# Minibinder mutations against a DUF305 domain-containing protein

The target was a DUF305 domain-containing protein.

Target sequence: MSYLRPLAALAAVVALALTGCTGGSGDSGGSGDGKADGPAVLQPGRPGEDNKSLTPEEARAAQHNDTPNAADYLYVRMMIQHHRQALVMTDLAAEHTPGDKVGTLASRIAAAQKPEIRAMEDWLKQNDGEHHGGGHSGHGAMPGMATAAQLDELRGARGEAFDDLFLKLMIRHHEGAITMATDVLSEGNNVLVGEMANDVVATQTVEISRMRTLR

Starting binder sequence: DDPDAFAAALELFAMAASRKGRGGKALTPEEIEALLRFLRNMPDDDDFPPELKESMIRYLERRLR

Predicted structure:
Amino acid sequence: MSYLRPLAALAAVVALALTGCTGGSGDSGGSGDGKADGPAVLQPGRPGEDNKSLTPEEARAAQHNDTPNAADYLYVRMMIQHHRQALVMTDLAAEHTPGDKVGTLASRIAAAQKPEIRAMEDWLKQNDGEHHGGGHSGHGAMPGMATAAQLDELRGARGEAFDDLFLKLMIRHHEGAITMATDVLSEGNNVLVGEMANDVVATQTVEISRMRTLR
Amino acid sequence: DDPDAFAAALELFAMAASRKGRGGKALTPEEIEALLRFLRNMPDDDDFPPELKESMIRYLERRLR
Repeated sequence: MSYLRPLAALAAVVALALTGCTGGSGDSGGSGDGKADGPAVLQPGRPGEDNKSLTPEEARAAQHNDTPNAADYLYVRMMIQHHRQALVMTDLAAEHTPGDKVGTLASRIAAAQKPEIRAMEDWLKQNDGEHHGGGHSGHGAMPGMATAAQLDELRGARGEAFDDLFLKLMIRHHEGAITMATDVLSEGNNVLVGEMANDVVATQTVEISRMRTLR
Repeated sequence: DDPDAFAAALELFAMAASRKGRGGKALTPEEIEALLRFLRNMPDDDDFPPELKESMIRYLERRLR
């Protein structure tokens, strides 16, 4: 009974979104001369295109166009490690439950996360370089990570016990990834990082729904 | 399984965060406000980590600024 009111509000949000899509304006960008924003979003960084010297104020504004900030770099580095742990768990599923519904789901998760890791690693090469001496100690609080004890428990589990534990840990892991992606959508500045974070939210939302059907 | 409040909130949030596929249009301020009220009023005892809910609320609040 109590869910009826939240569902009504939810339906109103969905209905407004659909209606707005038919009549909405997508032009919230476009502050005059900032047009050359191709797929690489590199236009603001090209010195010759501006054709004018920047005041300190304008240089500050240009720095905010798409220049990666600390949140962007932290997200990309943390999410790569977060995804690598997911792949440890999907490797266990391939070994322990090949061919059943959980094993098939795990294979699909791995297939989605491997190219995301590659995209994030490529981003680092272009924006920070593959810096070996950048060993950062900021990885201690990644939400949703399985502990070493939980991974050991997963390694030892078989049959339904494996399936149940895998789904529990992987759902929490996905919720943590969505938390991290949502945080960089709020605090980051780089358009490509935002697009990668949007893809994580969209993909892992669907995967959580599938995992919940299997629990 | 039946849709629950968490699954619905997460799907709506994924739509709000996405800028493509829906005619390329972001949610209106009214739609964002409705989703914010929904998230703020959700029961805490669902399978809904507090950090995730708070991150979603913070994102939507920034969208309204």

All structures and binding effects described here were computed, and none was measured.

## The helical face around target Ile178 and Leu185

The binder mutation p.Leu52His was predicted to make binding much weaker than in the starting design, which remained the incumbent. Leu52, in binder helix 3, had rested against target Glu175, Ile178 and Thr179, whereas the variant could not be placed reliably. A polar imidazole probably suited the aliphatic Ile178 less well.

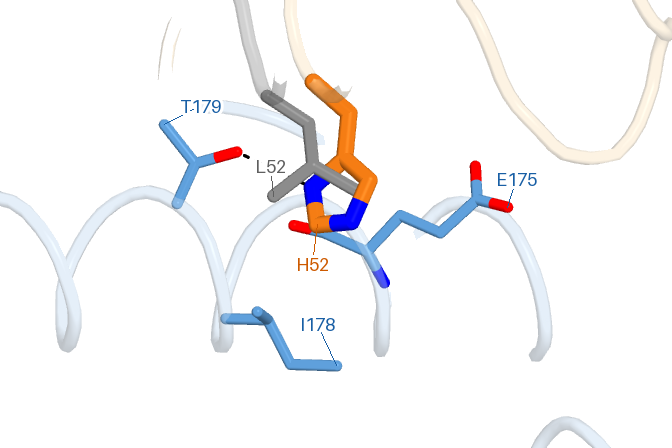
The p.Leu52His site, with the old side chain in gray, the new one in orange, and target Glu175, Ile178 and Thr179 in blue. In every panel, a dashed line is a polar contact in that particular model; the text counts only contacts that most of the models share.

A variant combining p.Lys25Asn, p.Phe38Gln and p.Tyr59His was predicted to bind much more weakly. Binder positions 25 and 38 lost their respective contacts with target Cys21 and with Pro6 and Leu10. His59 kept target Leu185, added Thr182 and hydrogen-bonded to Ser186, but the binder shifted and its Asp4 lost a salt bridge to target Arg212.

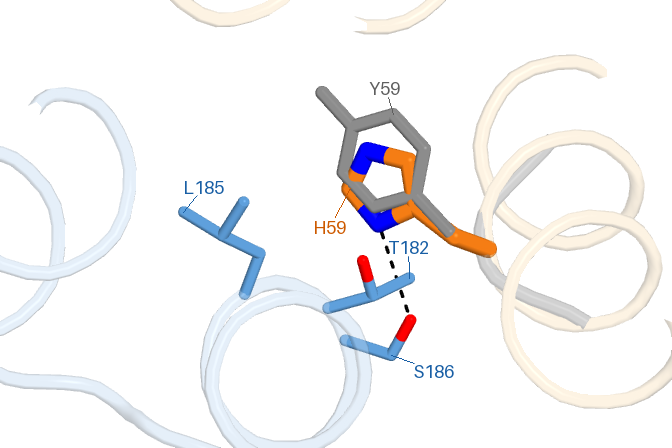
The p.Tyr59His site beside target Thr182, Leu185 and Ser186.

With p.Leu10Trp, predicted binding was much weaker. Binder Leu10, in helix 1, had sat against target Ile178 and Thr205, and its replacement left no dependable binding arrangement. The indole may have been too bulky for that space.

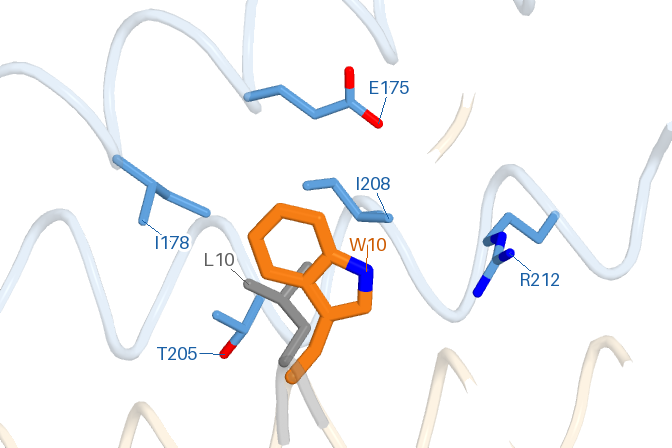
The p.Leu10Trp site among target Ile178, Thr205 and Ile208.

Together, p.Leu10Pro, p.Glu11Asn, p.Arg22Leu and p.Tyr59Phe greatly weakened predicted binding. The variant's placement was too uncertain to assign contacts. Proline could have distorted helix 1 where leucine had met target Ile178, although its effect was not isolated.

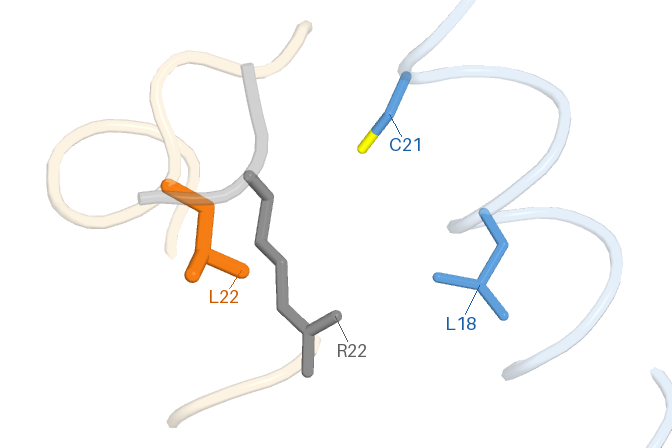
The p.Arg22Leu site near target Leu18 and Cys21, with the variant overlaid on the earlier pose.

## The binder loops and charged contacts

The variant carrying p.Arg19Ala, p.Lys25Pro and p.Pro49Ser was predicted to bind more weakly. Binder position 19 had no stable partner before or after, Pro25 only grazed target Cys21 where lysine had packed, and Ser49 retained contact with target Glu175. Adding one loop proline and removing another may have contributed to the accompanying change in pose.

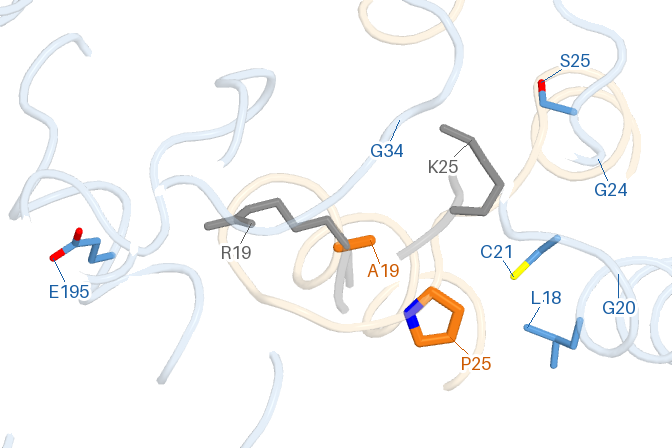
The p.Lys25Pro and p.Arg19Ala sites with target Leu18, Cys21 and Glu195.

Weaker binding was also predicted for p.Arg19Glu, p.Lys25Arg, p.Glu31Asp and p.Glu51Asn combined. Binder position 25 moved from target Cys21 to Gly20. The shorter Asp31 met target Val13, giving up glutamate's packing against Leu16 and hydrogen bond to the Ala17 backbone. Binder Asp4 also lost its salt bridge.

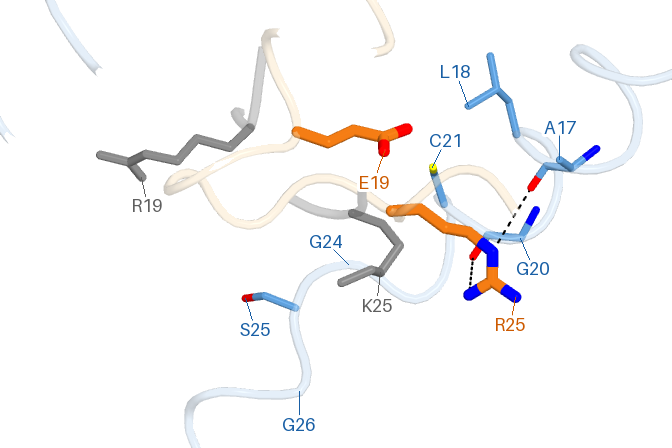
The p.Lys25Arg and p.Arg19Glu sites with target Ala17, Gly20 and Cys21.

A variant with p.Asp1Trp, p.Asp4Glu, p.Arg58Asn and p.Tyr59Met was predicted to bind much more weakly. No reliable complex emerged. Binder Asp4 and Arg58 had paired with target Arg212 and Asp183, respectively, while Tyr59 lay against target Leu185. Neutral asparagine cannot form a salt bridge, which offered one possible cause.

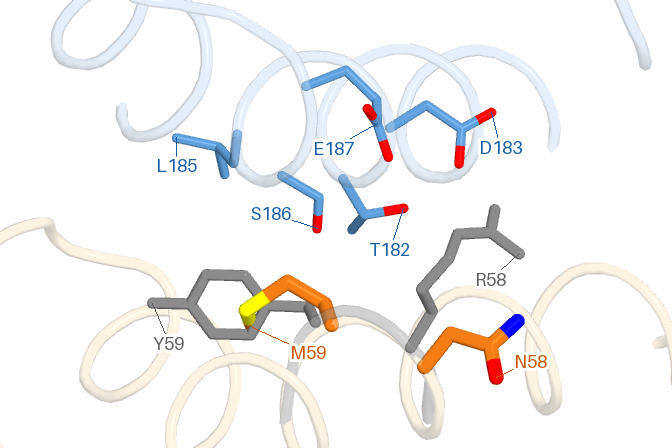
The p.Tyr59Met and p.Arg58Asn sites beside target Asp183 and Leu185.

## Helix 1 and the target's N-terminal segment

The p.Leu12Ala variant was predicted to bind more tightly and became the incumbent. Binder Leu12 had contacted target Leu10, Val13 and Val14, whereas alanine only brushed Val13. Binder Arg62 also lost a hydrogen bond to the target Ser186 backbone. These contact losses did not explain the gain.

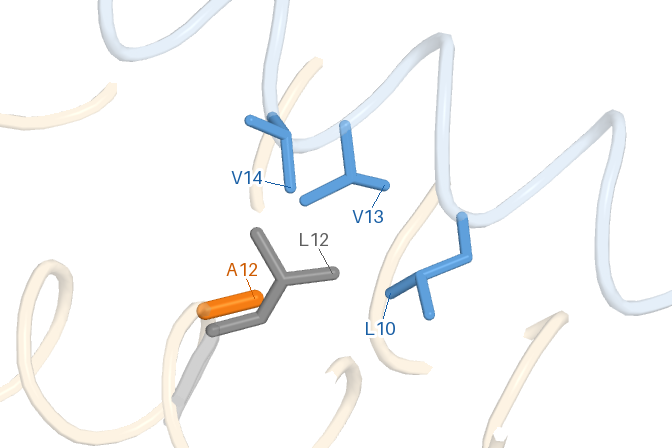
The p.Leu12Ala site facing target Leu10, Val13 and Val14.

Adding p.Leu10Val, p.Glu11Leu, p.Lys25Thr and p.Glu31Trp made predicted binding much weaker. The smaller binder Val10 kept target Thr205 but lost Ile178 and Ile208. In the shifted pose, Leu11 met target Ala202, Thr205 and Val206, and Trp31 met target Val13. This new packing apparently did not compensate.

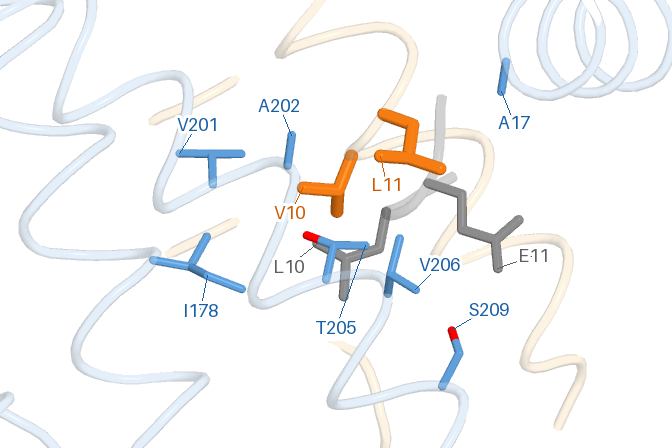
The p.Leu10Val and p.Glu11Leu sites with target Ile178, Ala202, Thr205 and Val206.

With p.Asp1Ser, p.Ala8Arg and p.Arg62Ala, the binder was predicted to bind more weakly. Its Ala8 had fitted against target Leu10, but arginine only skimmed target Leu7 and Val14, plausibly poor neighbors for a charge. Binder position 62 lost target Ser186, and the Asp4 salt bridge disappeared.

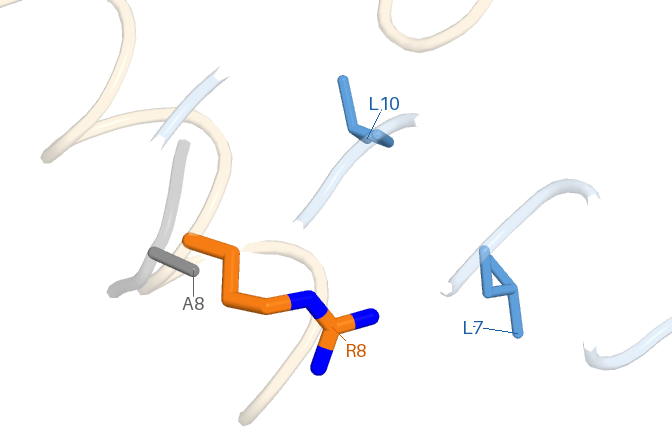
The p.Ala8Arg site near target Leu7 and Leu10.

## The surfaces around target Glu175 and Asn198

The variant combining p.Pro3Ala, p.Ala7Tyr, p.Asp47Glu and p.Pro49Ser was predicted to bind more tightly, and all four mutations were carried forward. Binder Ala7 had lacked a stable partner, whereas Tyr7 hydrogen-bonded to target Glu175 and lay against Glu175, Ile208 and Arg212. Tyrosine's ring and hydroxyl plausibly suited this mixed nonpolar and charged patch.

Binder Ser49 added a backbone hydrogen bond to Glu175, while position 3 left target Leu7 and position 47 lost salt bridges to target Arg212 and Arg215. The pose also changed, and no single mutation could be credited.

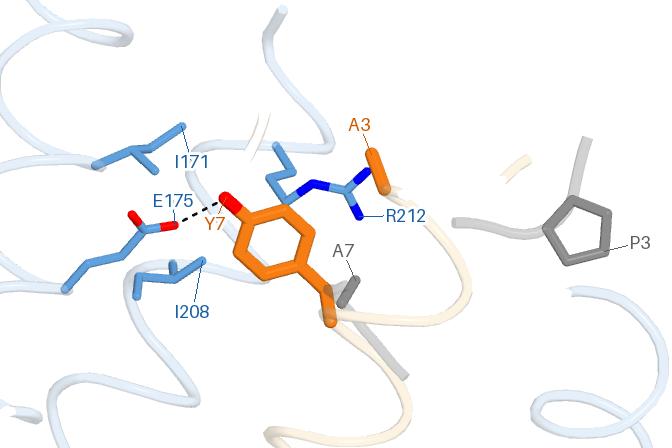
The p.Ala7Tyr and p.Pro3Ala sites with target Glu175, Ile208 and Arg212, with the old binder overlaid on the new pose.

Introducing p.Leu27Gln, p.Glu31Tyr and p.Arg62Tyr tightened predicted binding, giving a new incumbent. Binder Tyr31 reached target Val14, where Glu31 had by then lacked a lasting contact. Tyr62 kept the packing against target Ser186 without arginine's hydrogen bond, and Gln27 had no stable partner. As the binder shifted, its Ala17 and Arg19 gained backbone hydrogen bonds to target Asn198. Either these bonds or the added nonpolar contact may have helped.

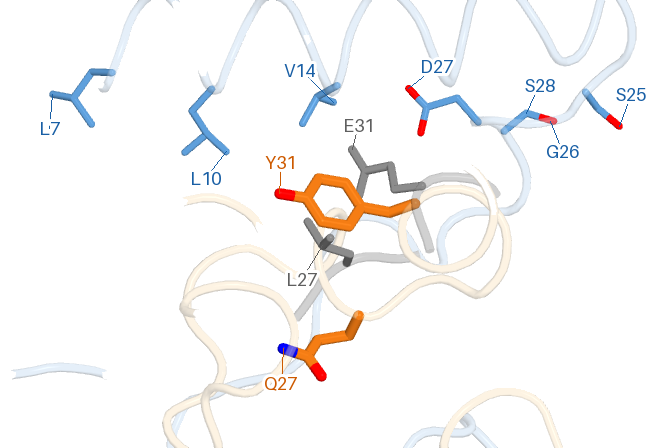
The p.Glu31Tyr and p.Leu27Gln sites with target Leu10, Val14 and Ser28.

Much weaker binding was predicted for p.Glu47Arg, p.Ser49Asp and p.Leu52Tyr together. Binder position 47 lost its backbone hydrogen bond to target Arg172, and Asp49 brought a probably repulsive negative charge near target Glu175. The larger Tyr52 additionally reached target Ile208, but binder Leu10 lost target Ile178 and Thr205, suggesting crowding.

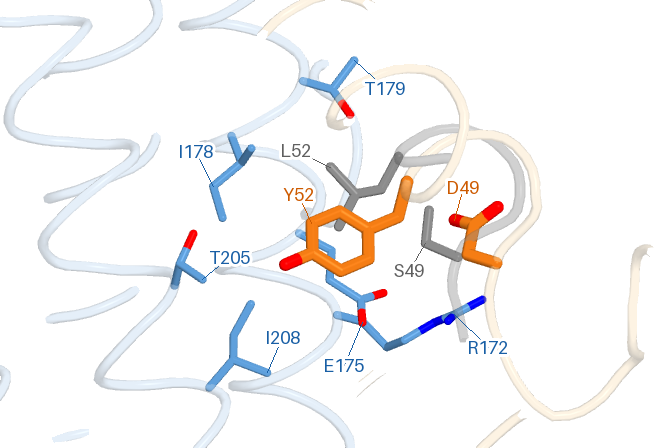
The p.Leu52Tyr and p.Ser49Asp sites among target Glu175, Ile178 and Ile208.

A variant bearing p.Asp4Leu, p.Tyr7Ala, p.Leu10Ile and p.Arg63Gln was predicted to bind much more weakly. It lost the salt bridge to target Arg212 and all of the tyrosine's contacts. Binder Ile10 met target Thr205 and Ser209 but no longer Ile178. These simultaneous losses could not be ranked.

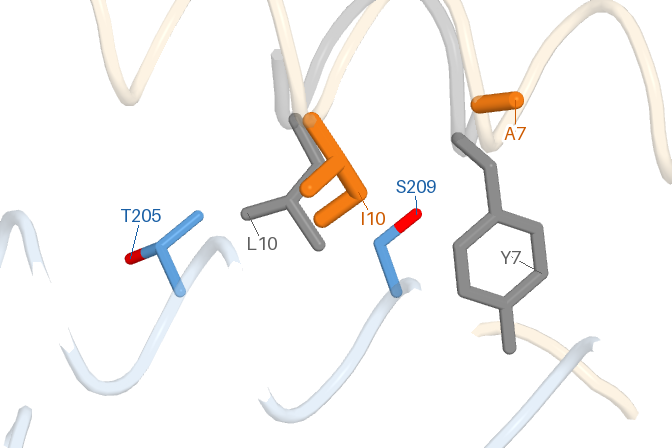
The p.Tyr7Ala and p.Leu10Ile sites near target Thr205 and Ser209, with the old binder overlaid on the new pose.

Predicted binding fell sharply with p.Ser18Gln, p.Tyr31Met and p.Arg63Phe. Binder Gln18 met target Ala202, position 31 exchanged target Val14 for Leu16, and Phe63 grazed target Asn198. The accompanying displacement may have mattered more, since binder Tyr7, Leu10 and Phe13 lost packing against target Glu175, Ile178 and Thr182, respectively.

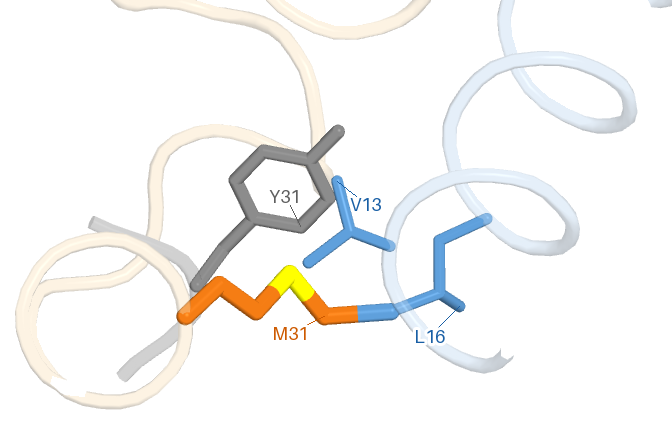
The p.Tyr31Met site near target Val13 and Leu16, with the old binder overlaid on the new pose.

The reversion p.Glu47Asp left predicted binding essentially unchanged, so the incumbent was retained. Binder position 47 lost its backbone hydrogen bond to target Arg172 and Lys20 its salt bridge to target Asp199, while Ser55 gained contact with target Thr182. Either acidic residue appeared acceptable here.

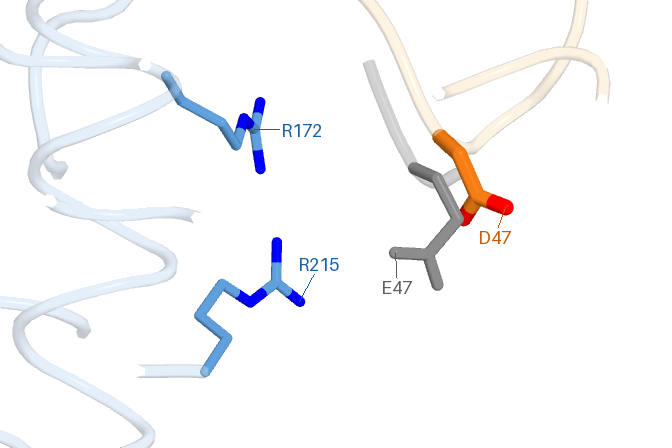
The p.Glu47Asp site near target Arg172 and Arg215.

## The complete interface

The best design carried p.Pro3Ala, p.Ala7Tyr, p.Leu12Ala, p.Leu27Gln, p.Glu31Tyr, p.Asp47Glu, p.Pro49Ser and p.Arg62Tyr. It was predicted to bind much more tightly than the starting design, through a confidently modelled interface.

Final binder sequence: DDADAFYAALEAFAMAASRKGRGGKAQTPEYIEALLRFLRNMPDDDEFSPELKESMIRYLEYRLR

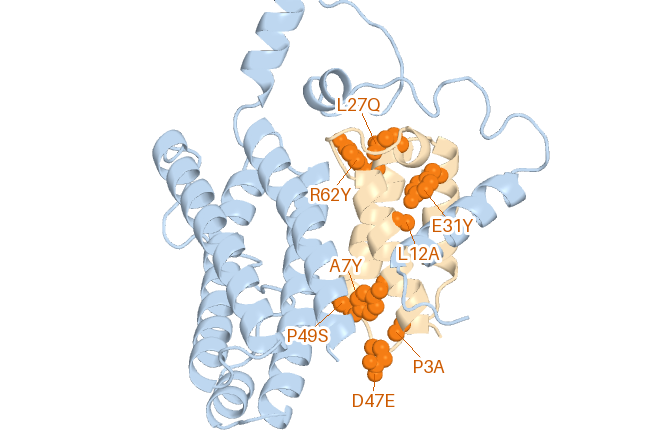
The final complex, with the target in pale blue, the binder in pale orange and side chains that differ from the start as orange spheres.

The predictions favored leucines at binder positions 10 and 52 against target Ile178, as every variant replacing either fared much worse. Around them, the best design placed binder Phe13 and Tyr59 against target Thr182 and a small Ala14 against target Thr205. Alanine was preferred to leucine at binder position 12. Tyrosines at binder positions 7, 31 and 62, facing target Glu175, Val14 and Ser186, were favored, though only within combined mutations.

The favored polar contacts paired an acidic binder Asp4 with target Arg212, a hydroxyl-bearing Ser55 and basic Arg58 with target Asp183, and the binder backbone with target Arg172, Glu175 and Asn198. The predictions argued most directly against tryptophan at binder position 10 and histidine at 52. Less directly, they discouraged proline within helix 1, a charge against target Leu10, an acid beside target Glu175, and peripheral contacts gained at the expense of packing around Ile178.